Researcher: The target is a DUF2487 domain-containing protein from Caldibacillus debilis, possibly just one domain of it, and the binder is a 65-residue minibinder.

Target sequence: MRWTAKDAALFVGERKYVDTLLIPFVPVTFGEGAKEAANSGEFVEILGHLLEKQFKGRVLLLPPYTYFAEFPGEKRRRLLDEWLHPVREADFRFVFFLSSDRSWKELLSDEDGEFLWVPSVPLEHLDEQNKRAIMENQAGQLLNIFVEKWQKAEISS

Starting binder: SLEEMKEGIEEELRELGIDLSDPKYSPERVERFARAFSSLIPNPSKEDIRKLVRFMIEAYEEDDQ

Where is the site?

Modeller: It spans the target's M1, K6, L10, E14, K16 to D19, K53 to R58, W150 and E154. The binder meets it mainly with its second and third helices. All structures and outcomes here are computational predictions, not measurements.

Researcher: Taking the starting binder as the baseline, tell me what R29F does to affinity.

Modeller: Lowers it, in the prediction. The binder's R29, in helix 2, only grazes target K53, and phenylalanine finds no stable partner. Elsewhere, binder E62 trades its salt bridge with target R2 for contact with K6, while binder F55 and A59 lose target M1 and K56, respectively. The cause is unclear.

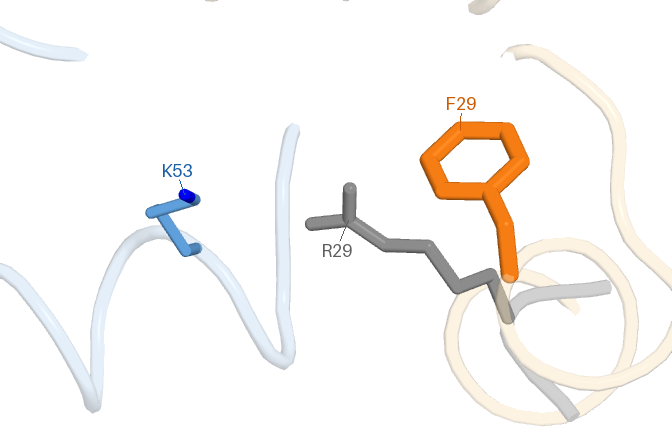
R29F beside target K53, with the old side chain gray, the new one orange and target residues blue. In every panel, a dashed line is a polar contact in that particular model; the text goes by what most predictions agree on, which may be fewer bonds.

Researcher: Are I41F, F55M and Q65V together favourable or unfavourable?

Modeller: Strongly unfavourable, as modelled. The binder's F55, in helix 3, lies against target M1, L10, E14, Y17 and G57. Its loop residue I41 touches target Y17, and Q65 has no lasting contact. The variant cannot be placed reliably. Losing the ring is a plausible cause, but no mutation is isolated.

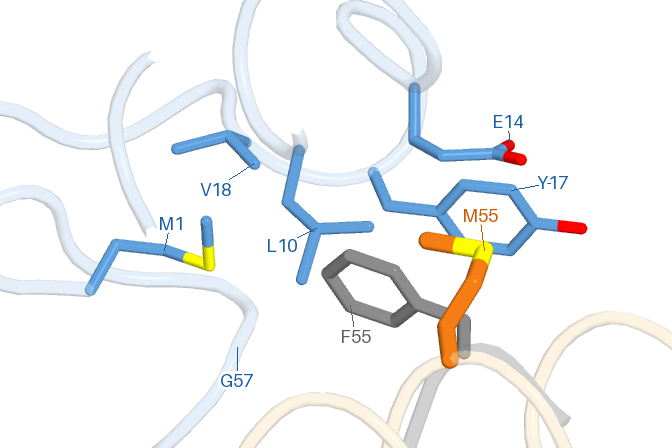
F55M overlaid on the earlier pose, near target L10, E14 and Y17.

Researcher: Label L40M with F55M as gain, loss or neutral.

Modeller: A predicted loss. The binder's L40, in helix 2, rests on target Y17, D19 and R58. Flexible methionines may fit less snugly than the branched leucine and flat ring they replace, but the pose is uncertain and either could be responsible.

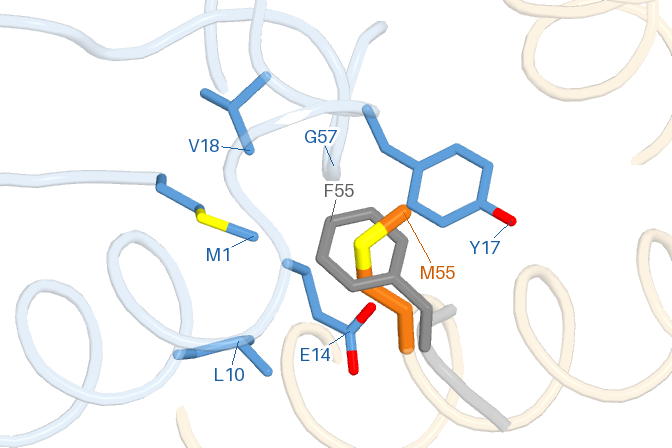
F55M among target M1, L10, E14 and Y17.

Researcher: Is binding worse or better with L40E?

Modeller: Predicted to be worse, with no trustworthy pose. Glutamate puts a negative charge where leucine touched target Y17 and the acidic D19. That probably costs nonpolar contact and invites repulsion, despite target R58 nearby.

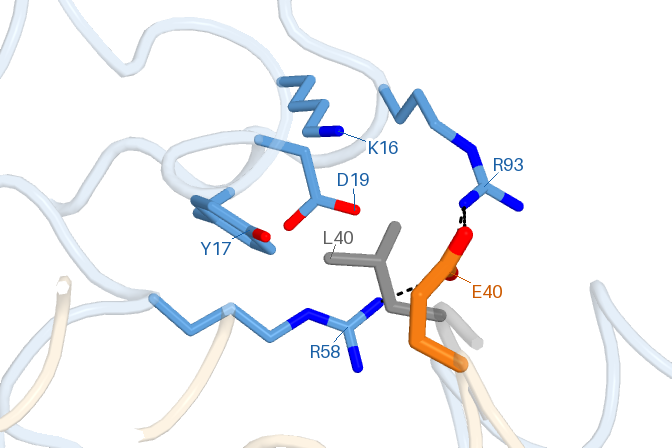
L40E near target Y17, D19 and R58.

Researcher: I need a binder at least as good as the baseline. Does F55L clear that bar?

Modeller: No, it is predicted to fall far short, without a dependable binding arrangement. Leucine is still hydrophobic, so the patch around target L10, Y17 and G57 seems to need the breadth of an aromatic ring.

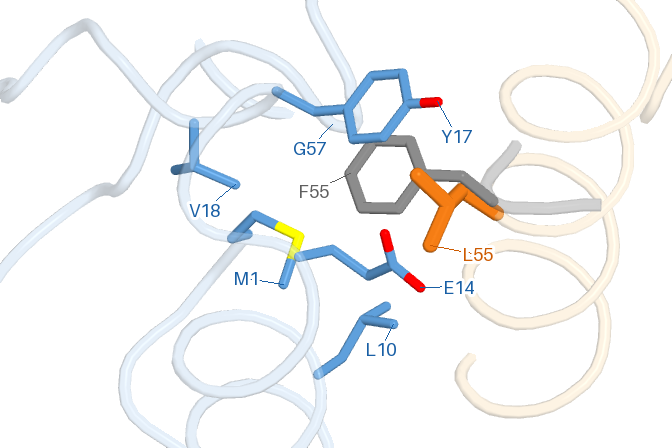
F55L superposed on the earlier pose, near target L10, Y17 and G57.

Researcher: If the baseline acquires E62V and Q65L, which way would binding move?

Modeller: Probably nowhere; the prediction stays about flat. In the binder's tail, E62 forms a salt bridge with target R2 but sits near the like-charged D7. Valine gives up both and touches target K6. Binder L65 brushes target K53, and binder A59 loses target K56. These changes may cancel, and the baseline stays.

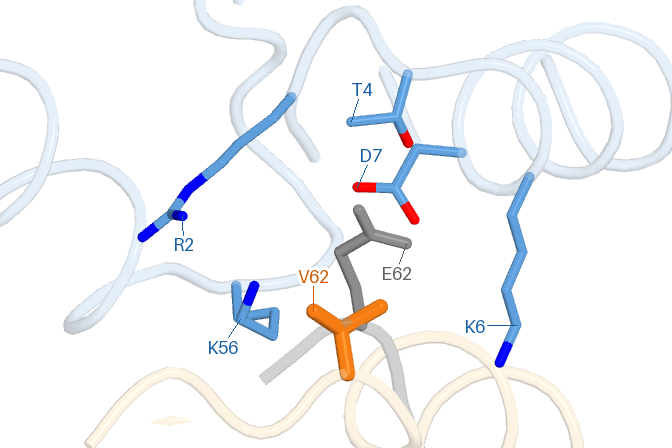
E62V near target R2, K6 and D7.

Researcher: What do A59M and D63Y do to affinity?

Modeller: They lower predicted affinity sharply. The binder's A59, in helix 3, touches target K56, while D63 in the tail just reaches K53. Either larger side chain might fit badly, but without a reliable pose I cannot say which.

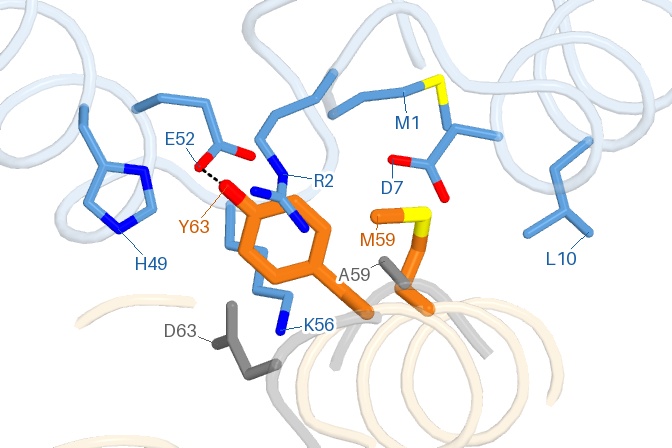
A59M and D63Y near target M1, L10, E52 and K56.

Researcher: State whether F37L with P42I is favourable or unfavourable.

Modeller: Very unfavourable in the model, with no convincing placement. The binder's F37, in helix 2, covers target G57 and R58, and P42 skims E154. Leucine may cover less surface, and removing proline may loosen the binder's loop. The two effects cannot be separated.

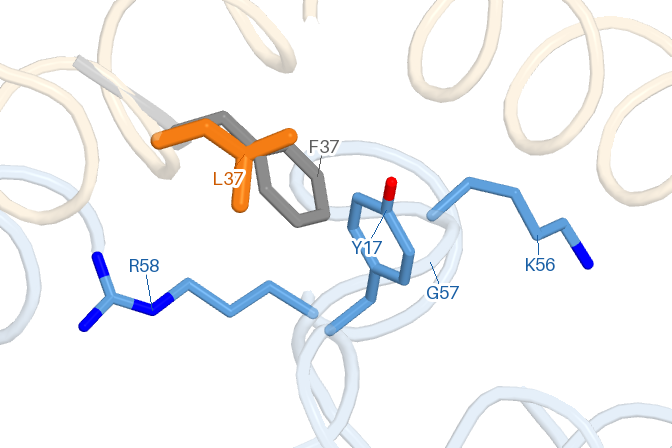
F37L laid over the earlier pose, beside target Y17, G57 and R58.

Researcher: Is E58R a gain, a loss or neutral?

Modeller: A predicted gain. The binder's E58, in helix 3, hardly reaches target K6 and L10. Arginine lies along L10 and forms a salt bridge with target E14, so its length and positive charge both appear useful. Binder E62 also picks up target K6. This becomes the baseline.

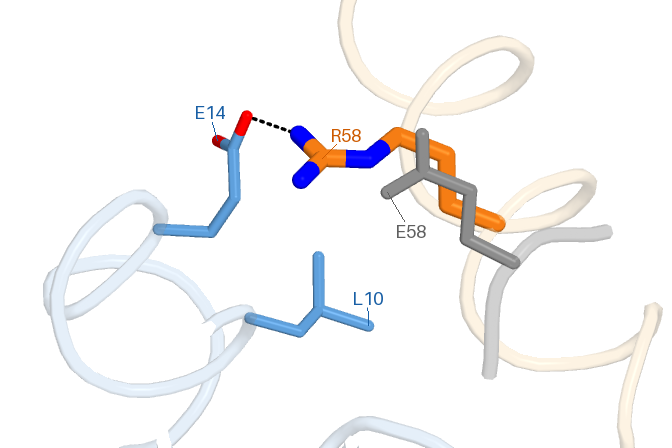
E58R beside target L10 and E14.

Researcher: Is binding worse or better with F37D, I41M and F55V?

Modeller: Far worse, by prediction, and the pose is unresolved. In this baseline, binder F37 contacts target Y17, G57 and R58, binder I41 grazes Y17, and binder F55 also reaches target V18. Removing both rings probably strips much of the packing, though individual effects are unknown.

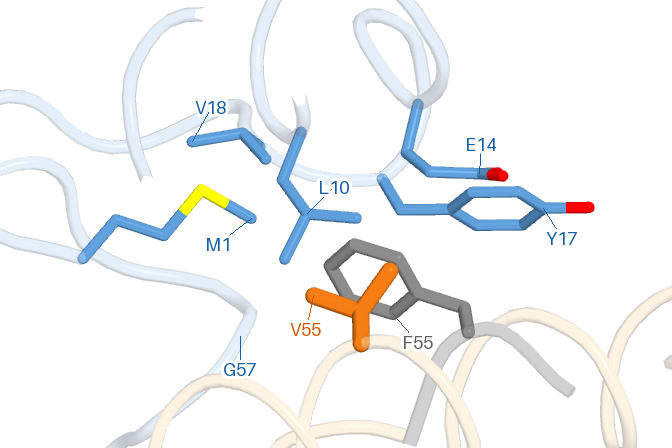
F55V among target L10, E14, Y17 and V18.

Researcher: Does L52F at least match the baseline?

Modeller: No, predicted binding falls well short. The binder's L52, in helix 3, sits against target Y17. Phenylalanine yields no credible pose, perhaps because its bulk crowds that tyrosine or the binder's own helices.

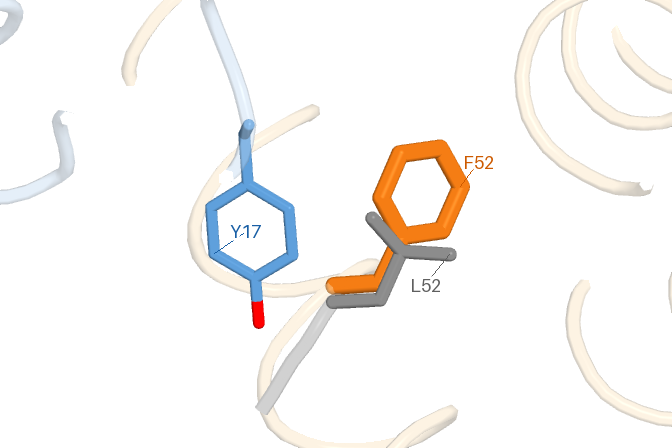
L52F next to target Y17.

Researcher: Suppose the baseline acquires Q65D. Where would binding go?

Modeller: It is expected to stay about level. The binder's terminal glutamine has no persistent contact, and aspartate only brushes target K53, apparently too lightly for the opposite charges to matter. The baseline is unchanged.

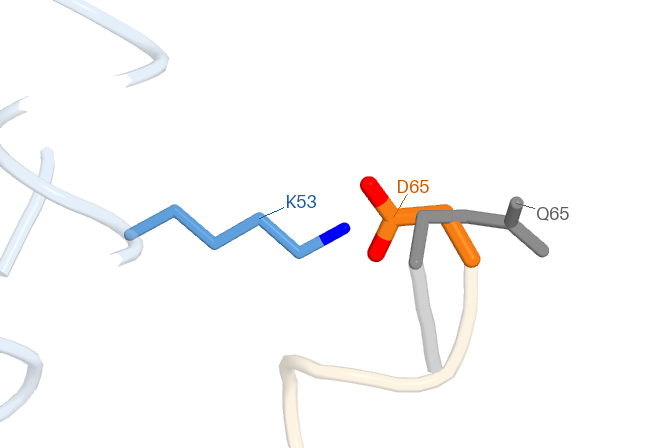
Q65D near target K53.

Researcher: Tell me what S39Q with L40D does to affinity.

Modeller: Lowers it greatly in the prediction, leaving the pose in doubt. The binder's S39, in helix 2, hydrogen-bonds to target R58 and touches W150 and E154. Glutamine may be too long there. Aspartate replaces the leucine against target Y17 with an acid, echoing L40E, but either mutation could contribute.

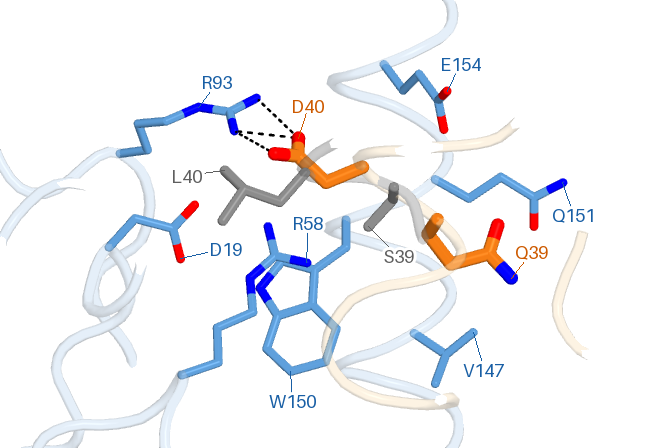
L40D and S39Q near target D19, R58, W150 and E154.

Researcher: Is A59L with Q65D favourable or unfavourable?

Modeller: Favourable, as computed. Binder A59 now only skims target L10, K56 and G57; leucine packs against them and M1. Binder D65 meets target K53. Elsewhere, binder L40 regains target R58, binder D64 pairs with target R2, and binder F55 loses target V18. Since Q65D alone looked neutral, leucine filling spare room is the likely cause. The earlier A59M came with D63Y, so it does not show that size alone hurts. Both mutations join the baseline.

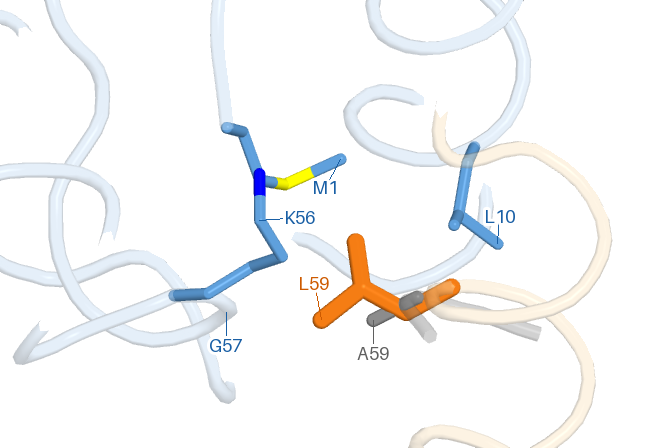
A59L among target M1, L10, K56 and G57.

Researcher: Label E4R, F55Y and E62D together as gain, loss or neutral.

Modeller: A gain, as modelled. The binder's Y55 keeps the ring contacts with target L10, E14, Y17 and G57, and adds a hydrogen bond to the G57 backbone. Binder D62 turns simple contact with target K6 into a salt bridge, although binder D64 loses its bridge to target R2. Binder position 4, in helix 1, has no stable target contact before or after. The new polar interactions may explain the gain, but no mutation is isolated. All three carry forward.

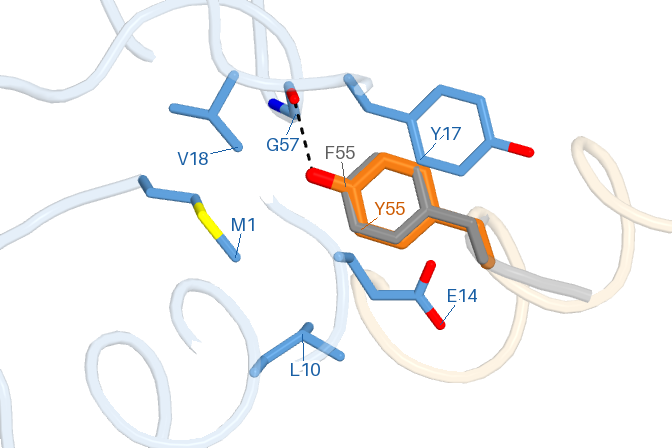
F55Y beside target L10, E14, Y17 and G57.

Researcher: Is binding worse or better with E12R, S39T and R50K?

Modeller: Neither; it is predicted to be about the same. The binder's T39 keeps a hydroxyl, preserving the hydrogen bond to target R58 and contact with W150, and adds Q151. Binder positions 12 and 50, in helices 1 and 3, have no steady partner on the target either way. The baseline stands.

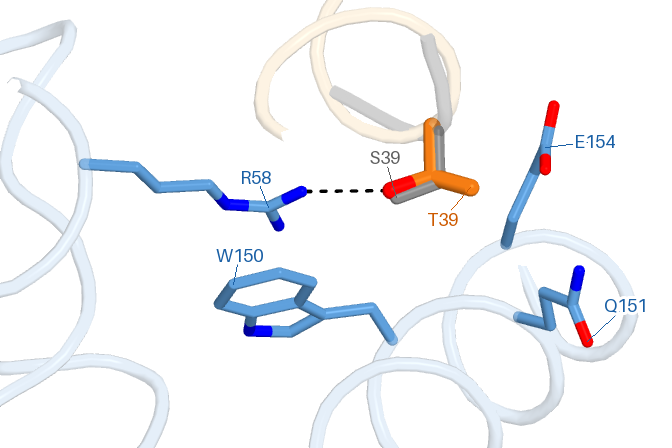
S39T near target R58, W150 and Q151.

Researcher: Which design is best overall?

Modeller: The one carrying E4R, F55Y, E58R, A59L, E62D and Q65D. It is predicted to bind far better than the start, with a confidently modelled interface.

Its sequence: SLERMKEGIEEELRELGIDLSDPKYSPERVERFARAFSSLIPNPSKEDIRKLVRYMIRLYEDDDD

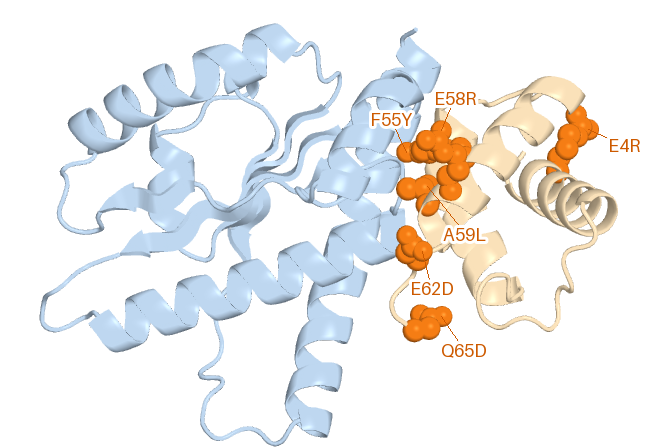
The final complex, with the target pale blue, the binder pale orange and side chains that differ from the start as orange spheres.

Researcher: What does this target want from a binder?

Modeller: The predictions favour an aromatic ring at binder position 55, against target L10, E14, Y17 and G57, with tyrosine able to bond to the backbone. They favour arginine at binder 58 to pair with target E14, and leucine at 59 to fill the space by target M1, L10 and K56.

Around target Y17 and R58, the best design retains binder F37, L40 and L52. A small hydroxyl side chain at binder 39 reaches target R58. Aspartate at binder 62 pairs with target K6, though the tail tolerates some variation.

The predictions argue against aliphatic side chains at binder 55, acids at 40, and phenylalanine at 29 or 52. Replacing F37 also looks risky, although it is only tried alongside other mutations.